# Reading a nanobody interface, swap by swap

The target is a tetratricopeptide repeat protein from Alteromonadales.

Target sequence: MNQPPHYEKVLDLALEIVNAEDKTLEWQAYNQLNLICKTHENSDLDHPFQWETLGDYTRDPEKALPIYFKALNLASLKGFTDYIASINLAISEQYKELSNFDKAWEYANLAQESAVKLSNLSLKQEISEMLIELSKST

Starting nanobody, numbered sequentially along its chain: QVQLQESGGGLVQAGGSLRLSCAASGSDLRAGFTTWYRQAPGKQREWVATMNRRGATIYASSVEGRFTLSRDNAKNTVYLQMNSLKPEDTAVYYCNLQTSSGTYWGQGTQVTVSS

Structure prediction before any mutation:
């Protein structure tokens, strides 16, 4: 069962981050999201959803990558194939932003491999679009 | 300006299917999180399903395996395919979009499941 234990709080904090009127409020909301991730790390309430969301709202790709790798490791341990695919695509996006196209290609292919048995056509479409885009960038 | 328009609701027998649509204008659905909520008369609004920017989905346990969230990027539209409908699924269904520019709601579409 893939149900995130903190889905409402995580979504509420994500909203606070994007709607913050100043950097202090943005940082406070981001810190609360980070605290959820850290407080429940390695417990029964740990889940790739909160780590992936934390990564999604981490502006610096170099800081986002370790967060996504944490999410990826957790999704892999739990066998959550849909999260594995989504997080690998997110990692690919970060490497593309950093102009590391070899790694961007690698993680886009890992996302595609993880998505083979999924019925989520929207996610598969996004992965395919990334692979096409990266093939034209080289 | 961002507008969300839900459609596809209606009356259906238990065990039946409906597909709800949420068409967005003024913002790309890929810019944020798209969420379906539902609200039955006299009850609190209930989260149903969320799609992130990459198309990954999560579902409330009450609908997992019966409902499928999908997106058509060309039409800028999110769909909620509802199968094996139960009377308990009767509610007004709302589409929500959370982006960096704000949160937006549709007007809702009524789903009624008769036994």
């Amino acid at each position: 069962m893939n149900q995130p234990p903190h889905y409402e709080k995580v979504l509420d904090l994500a909203l606070e981050i994007v709607n913050a009127e100043d950097k202090t409020l943005e940082w406070q909301a981001y810190n609360q999201l980070n605290l959820i991730c850290k407080t429940h790390e390695n417990s029964d309430l740990d889940h790739p959803f909160q780590w992936e969301t934390l990564g999604d709202y981490t502006r610096d790709p170099e800081k986002a990558l370790p967060i996504y790798f944490k999410a990826l490791n957790l999704a892999s341990l739990k066998g959550f194939t849909d999260y594995i695919a989504s997080i690998n695509l997110a990692i690919s996006e970060q490497y593309k932003e950093l102009s590391n196209f070899d790694k961007a290609w690698e993680y886009a292919n890992l996302a595609q491999e993880s998505a083979v048995k999924l019925s989520n056509l929207s996610l598969k479409q996004e992965i395919s679009e990334m692979l096409i885009e990266l093939s034209k960038s080289t | 300006q961002v507008q969300l328009q839900e459609s596809g609701g209606g009356l259906v027998q238990a065990g039946g299917s409906l597909r709800l649509s949420c068409a967005a204008s003024g913002s790309d659905l890929r810019a944020g999180f798209t969420t379906w909520y539902r609200q039955a008369p006299g009850k609190q609004r209930e989260w149903v399903a969320t799609m992130n920017r990459r198309g990954a989905t999560i579902y409330a346990s009450s609908v997992e395996g019966r409902f499928t969230l999908s997106r058509d990027n060309a039409k800028n539209t999110v769909y909620l395919q509802m199968n094996s409908l139960k009377p308990e699924d009767t509610a007004v269904y709302y589409c929500n979009l959370q982006t960096s520019s704000g949160t937006y709601w549709g007007q809702g579409t009524q789903v009624t499941v008769s036994s």

Every structure and binding effect here is computed rather than measured.

## CDR2 and its neighbors

Q: Binder Arg54 forms salt bridges with target Glu52, Asp56 and Glu93, while binder Ile58 rests against target Pro4, Phe49 and Tyr83. Is p.Arg54Glu/p.Ile58Thr predicted to outperform the starting sequence, our initial parent?

A: No, it underperforms badly, and no reliable binding pose emerges. A carboxylate among those acids probably meets repulsion, and threonine offers less hydrophobic surface.

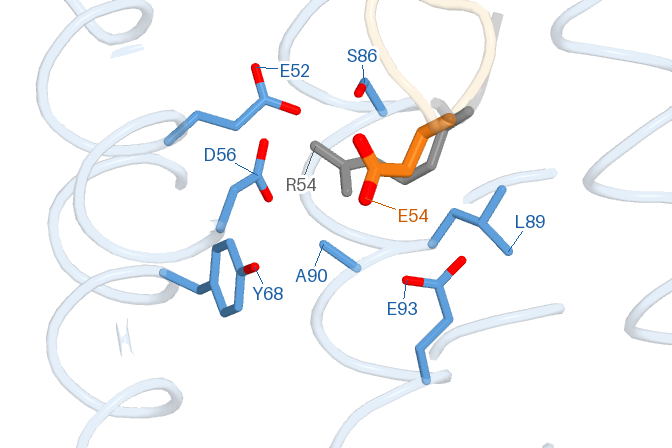
p.Arg54Glu overlaid on the parent pose, with the old side chain gray, the new one orange, and target residues including Glu52, Asp56 and Glu93 blue. Here and below, any dashes link polar atoms that lie close in one sampled model; a bond that most other predictions lack is treated as absent in the text.

Q: Binder Thr50 grazes target Leu11, and the binder's Gly55 backbone hydrogen-bonds to target Asn120. Does p.Thr50Ile/p.Gly55Phe cost us any predicted binding?

A: Yes, a great deal. The variant cannot be placed with confidence; perhaps the loop needs glycine's small size or flexibility.

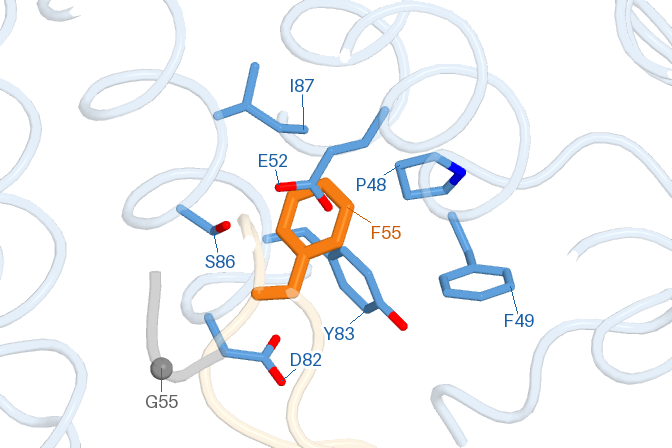
p.Gly55Phe overlaid on the parent pose, with target Phe49, Tyr83 and Ser86.

Q: Binder Arg53 pairs with target Asp56, and binder Ile58 meets target Pro4, Phe49 and Tyr83. Does p.Arg53Ser/p.Ile58Tyr push predicted affinity up or down?

A: Down. Binder Ser53 finds no steady partner, while binder Tyr58 keeps target Phe49 and Tyr83 and hydrogen-bonds to Glu52. Binder Arg54 loses its salt bridge to target Glu93, which may explain the decline.

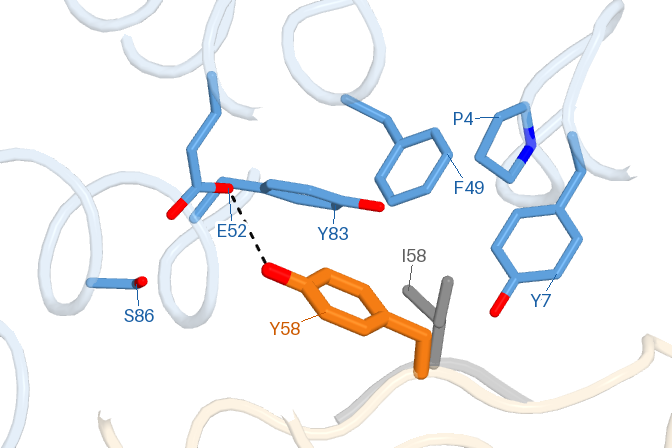
p.Ile58Tyr with target Phe49, Glu52 and Tyr83.

Q: Binder Arg30 forms salt bridges with target Glu126 and Glu129; binder Ala56 only brushes target Ser86 and Asn120. Is p.Arg30Glu/p.Ala56Ile expected to outperform the parent sequence?

A: No, it is about level and is not kept. Binder Glu30 faces like charges, while binder Ile56 settles against target Asp82, Tyr83 and Ser86. Repulsion and improved packing may cancel.

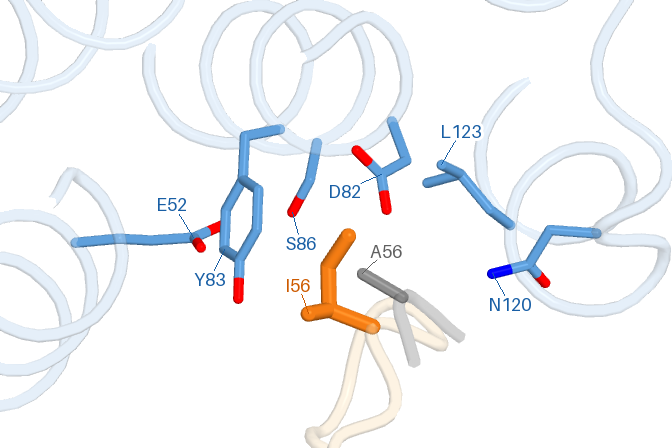
p.Ala56Ile with target Asp82, Tyr83 and Ser86.

## The acidic pocket and CDR3

Q: Besides pairing with acids, binder Arg54 hydrogen-bonds to target Ser86 and lies along Leu89 and Ala90. Binder Thr99 skims target Val18. Does p.Arg54Tyr/p.Thr99Asp cost any modelled binding?

A: Yes, the loss is large, with no dependable pose. Removing the positive charge from an acidic pocket is a likely cause.

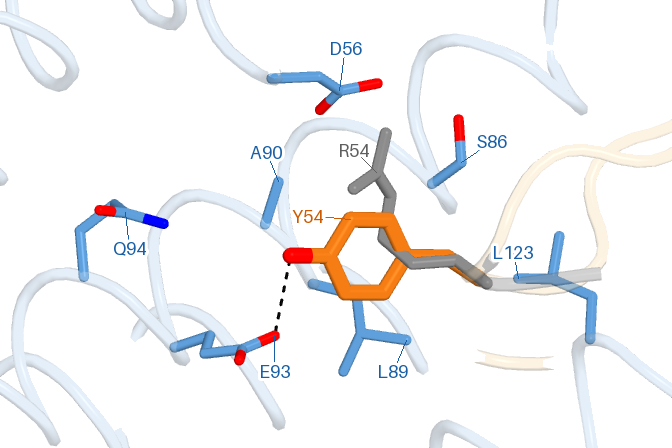
p.Arg54Tyr with target Asp56, Leu89 and Glu93.

Q: Binder Ser101 scarcely reaches target Asn19, whereas binder Arg54 fills the acidic pocket. Which way does p.Arg54Ala/p.Ser101Asp move predicted affinity?

A: Far down, and no convincing complex forms. Alanine presumably replaces neither arginine's charge nor its reach.

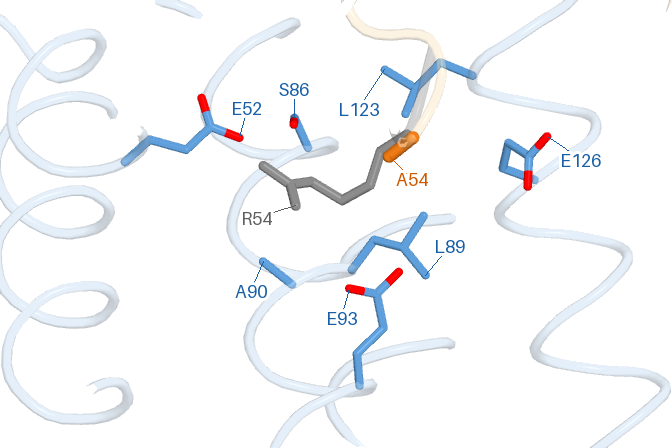
p.Arg54Ala overlaid on the parent pose, with target Glu52, Ser86 and Glu93.

Q: Binder Arg53 and Arg54 both pair with target Asp56. Is p.Arg53Gly/p.Arg54Gln predicted to beat the parent sequence?

A: No, it falls far short, and its placement is uncertain. Glutamine's neutral amide probably cannot stand in for a cation here.

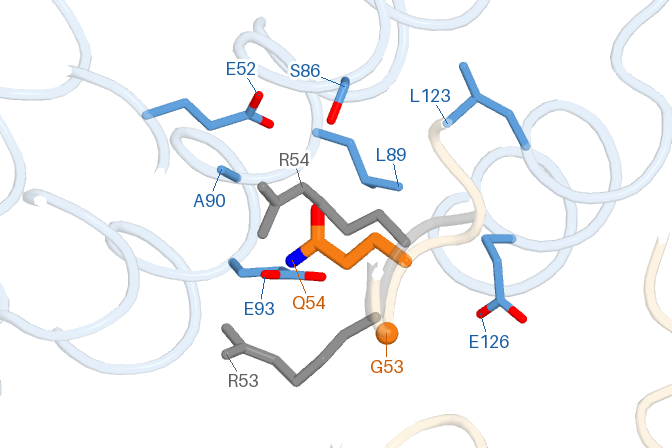
p.Arg53Gly/p.Arg54Gln overlaid on the parent pose, with target Glu52, Ser86 and Glu93.

Q: Binder Ser100 lightly touches target Val18 and Asn19, and binder Arg54 holds the pocket acids. Do we give up predicted binding with p.Arg54Tyr/p.Ser100Arg?

A: Yes. Binder Tyr54 lies against target Leu89 and Ala90 and hydrogen-bonds to Glu93, but the salt bridges are gone. Binder Arg100 hydrogen-bonds to the target's Asp56 backbone, possibly softening the loss compared with the earlier tyrosine variant.

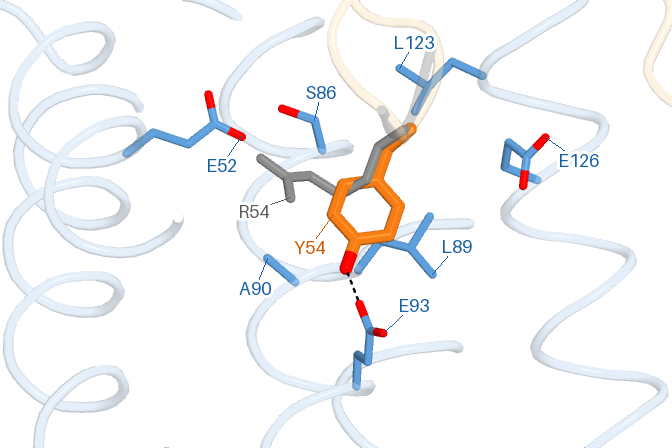
p.Arg54Tyr with target Leu89, Ala90 and Glu93.

## The surfaces around target Tyr83 and Tyr57

Q: Binder Ala56 hardly meets target Ser86 and Asn120, and binder Thr103 grazes target Leu15 and Asn19. Does p.Ala56Leu/p.Thr103Ser send computed affinity up or down?

A: Up, by a wide margin, and this becomes the parent sequence. Binder Leu56 covers target Asp82, Tyr83 and Ser86, while binder Ser103 remains peripheral. Binder Trp47 and Thr50 gain packing against target Leu11, and the binder's Tyr59 backbone bonds to target Gln3, although binder Ile58 leaves target Tyr83. Leucine probably helps by filling space that alanine leaves open, but the swaps are not tested apart.

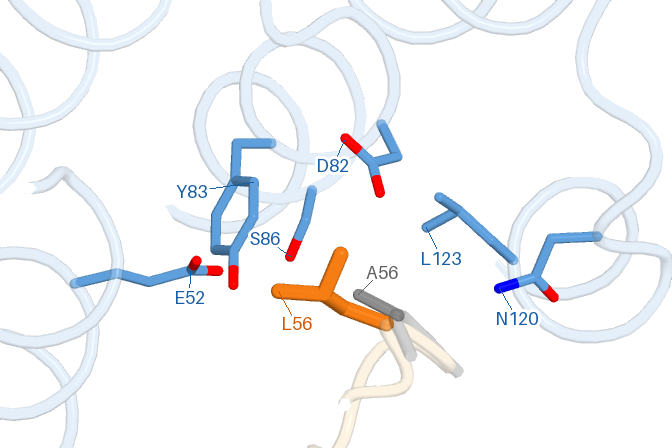
p.Ala56Leu with target Asp82, Tyr83 and Ser86.

Q: In this parent, binder Arg53 pairs with target Glu93, and binder Ser100 has no lasting contact. Is p.Arg53Ser/p.Ser100Leu predicted to bind better?

A: Yes, and both swaps carry forward. Binder Leu100 leans on target Tyr57, binder Ser53 just brushes target Glu126, and binder Thr50 loses its packing against target Leu11. The new hydrophobic contact may outweigh a dispensable salt bridge.

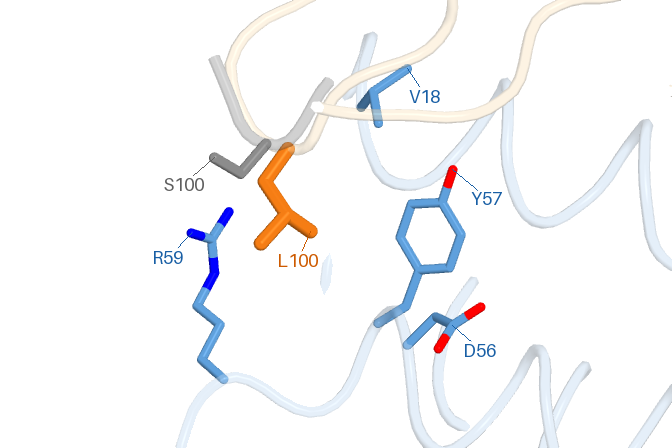
p.Ser100Leu with target Val18 and Tyr57.

Q: Binder Ser53 skims target Glu126; binder Leu56 covers target Asp82, Tyr83 and Ser86. Does p.Ser53Arg/p.Leu56Ala cost any predicted binding?

A: Yes, heavily. Binder Arg53 regains target Glu93, but binder Ala56 hardly reaches the patch. Binder Trp47 and Thr50 hydrogen-bond to target Tyr7, and the tryptophan leaves target Leu11. Losing leucine's packing seems the likelier cause.

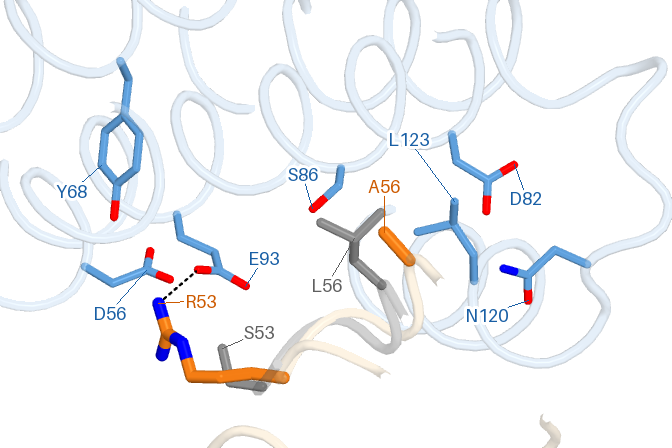
p.Ser53Arg/p.Leu56Ala with target Asp82, Ser86 and Glu93.

Q: With binder Leu56 on that same patch and binder Leu100 against target Tyr57, does p.Leu56Phe/p.Leu100Ser raise or lower expected affinity?

A: It lowers it sharply. Binder Phe56 keeps leucine's partners, but binder Ser100 merely grazes target Val18. Binder Asn52 loses its hydrogen bond to target Glu52, and binder Ile58 leaves target Pro4. The bulky ring may displace CDR2, compounding the lost CDR3 packing.

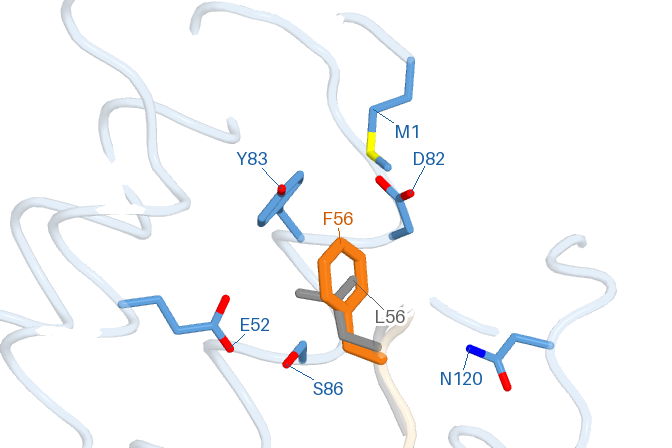
p.Leu56Phe with target Asp82, Tyr83 and Ser86.

## The target's Leu15 helix and the CDR2 site

Q: Binder Phe33 now sits against target Asp56 and Tyr57, and binder Gln98 against target Leu15. Is p.Phe33Gln/p.Gln98Val predicted to outperform the parent sequence?

A: Yes, and it takes over as parent. Binder Gln33 makes only glancing contacts, while binder Val98 nestles among target Leu15, Val18 and Tyr57. Valine plausibly suits this nonpolar surface well enough to offset the missing ring. Binder Ser103 also gains a hydrogen bond to target Asn19.

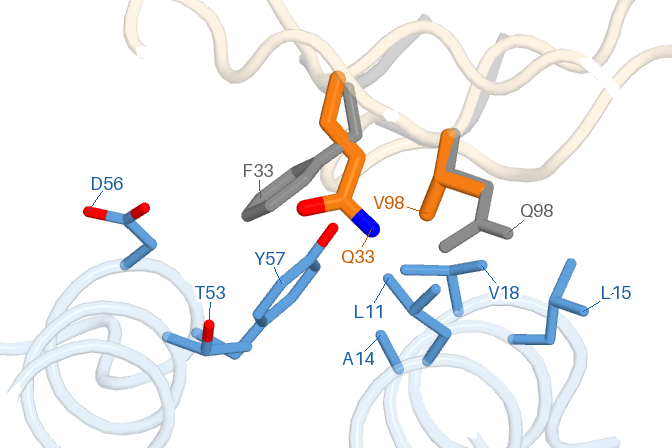
p.Phe33Gln/p.Gln98Val with target Leu15, Val18 and Tyr57.

Q: Binder Arg54 still engages the pocket acids, and binder Ser103 bonds to target Asn19. Is there a predicted binding cost to p.Arg54Gln/p.Ser103Thr?

A: Yes, a large one. Binder Gln54 touches target Ser86, Leu89 and Ala90 and hydrogen-bonds to Glu93. Binder Thr103 keeps the bond to target Asn19 and adds packing against Leu15, so the missing salt bridges are the probable cause.

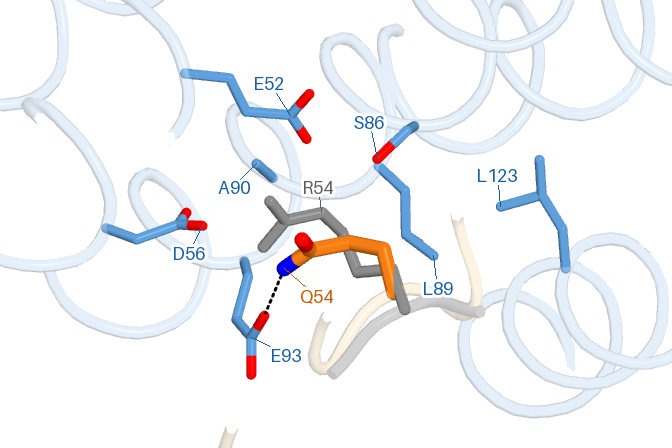
p.Arg54Gln with target Glu52, Asp56 and Glu93.

Q: Binder Gln33 brushes target Leu11, Ala14 and Tyr57, and binder Thr57 just reaches target Asn120. Does p.Gln33Pro/p.Thr57Leu push modelled affinity up or down?

A: Down. Binder Leu57 presses against target Asn120, but binder Pro33 only skims target Tyr57, and binder Val98 and Leu100 both lose their packing on that ring. Proline may reshape CDR1 and disturb neighboring CDR3.

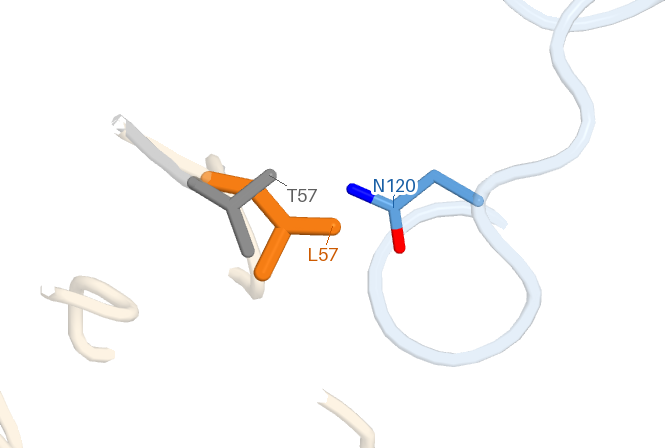
p.Thr57Leu with target Asn120.

## The whole interface

The best design carries p.Phe33Gln/p.Arg53Ser/p.Ala56Leu/p.Gln98Val/p.Ser100Leu/p.Thr103Ser. It is predicted to bind far better than the start, through a confidently modelled interface.

Final sequence: QVQLQESGGGLVQAGGSLRLSCAASGSDLRAGQTTWYRQAPGKQREWVATMNSRGLTIYASSVEGRFTLSRDNAKNTVYLQMNSLKPEDTAVYYCNLVTLSGSYWGQGTQVTVSS

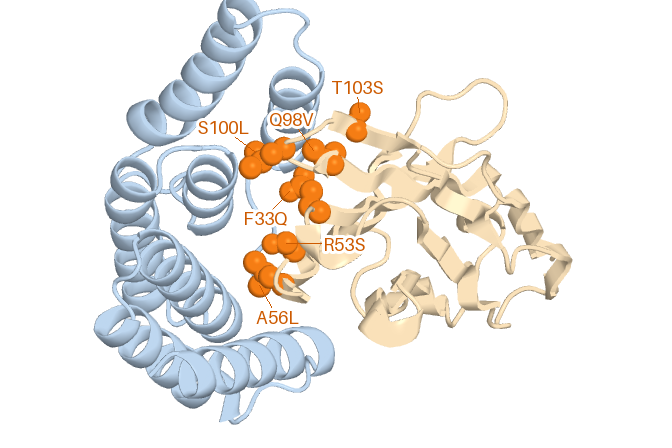
The final complex, with the target pale blue, the binder pale orange, and side chains that differ from the start as orange spheres.

The predictions favor arginine at binder position 54, reaching target Glu52, Asp56 and Glu93; every variant that replaces it fares worse. Supporting it, binder Asn52 bonds to target Glu52 and Ser86, binder Arg30 and Arg71 pair with target Glu126, and binder Trp47 rests on target Tyr7 and Leu11.

They also favor aliphatic packing: binder Leu56 against target Asp82, Tyr83 and Ser86, binder Val98 against target Leu15, Val18 and Tyr57, and binder Leu100 against that same tyrosine. Neutral polar residues suffice at binder positions 33, 53 and 103.

On the binder, the predictions discourage replacing Gly55 or Ile58, alanine or phenylalanine at 56, proline at 33, and possibly an acid at 30. Because the swaps come in pairs, each of these single-position preferences remains an inference.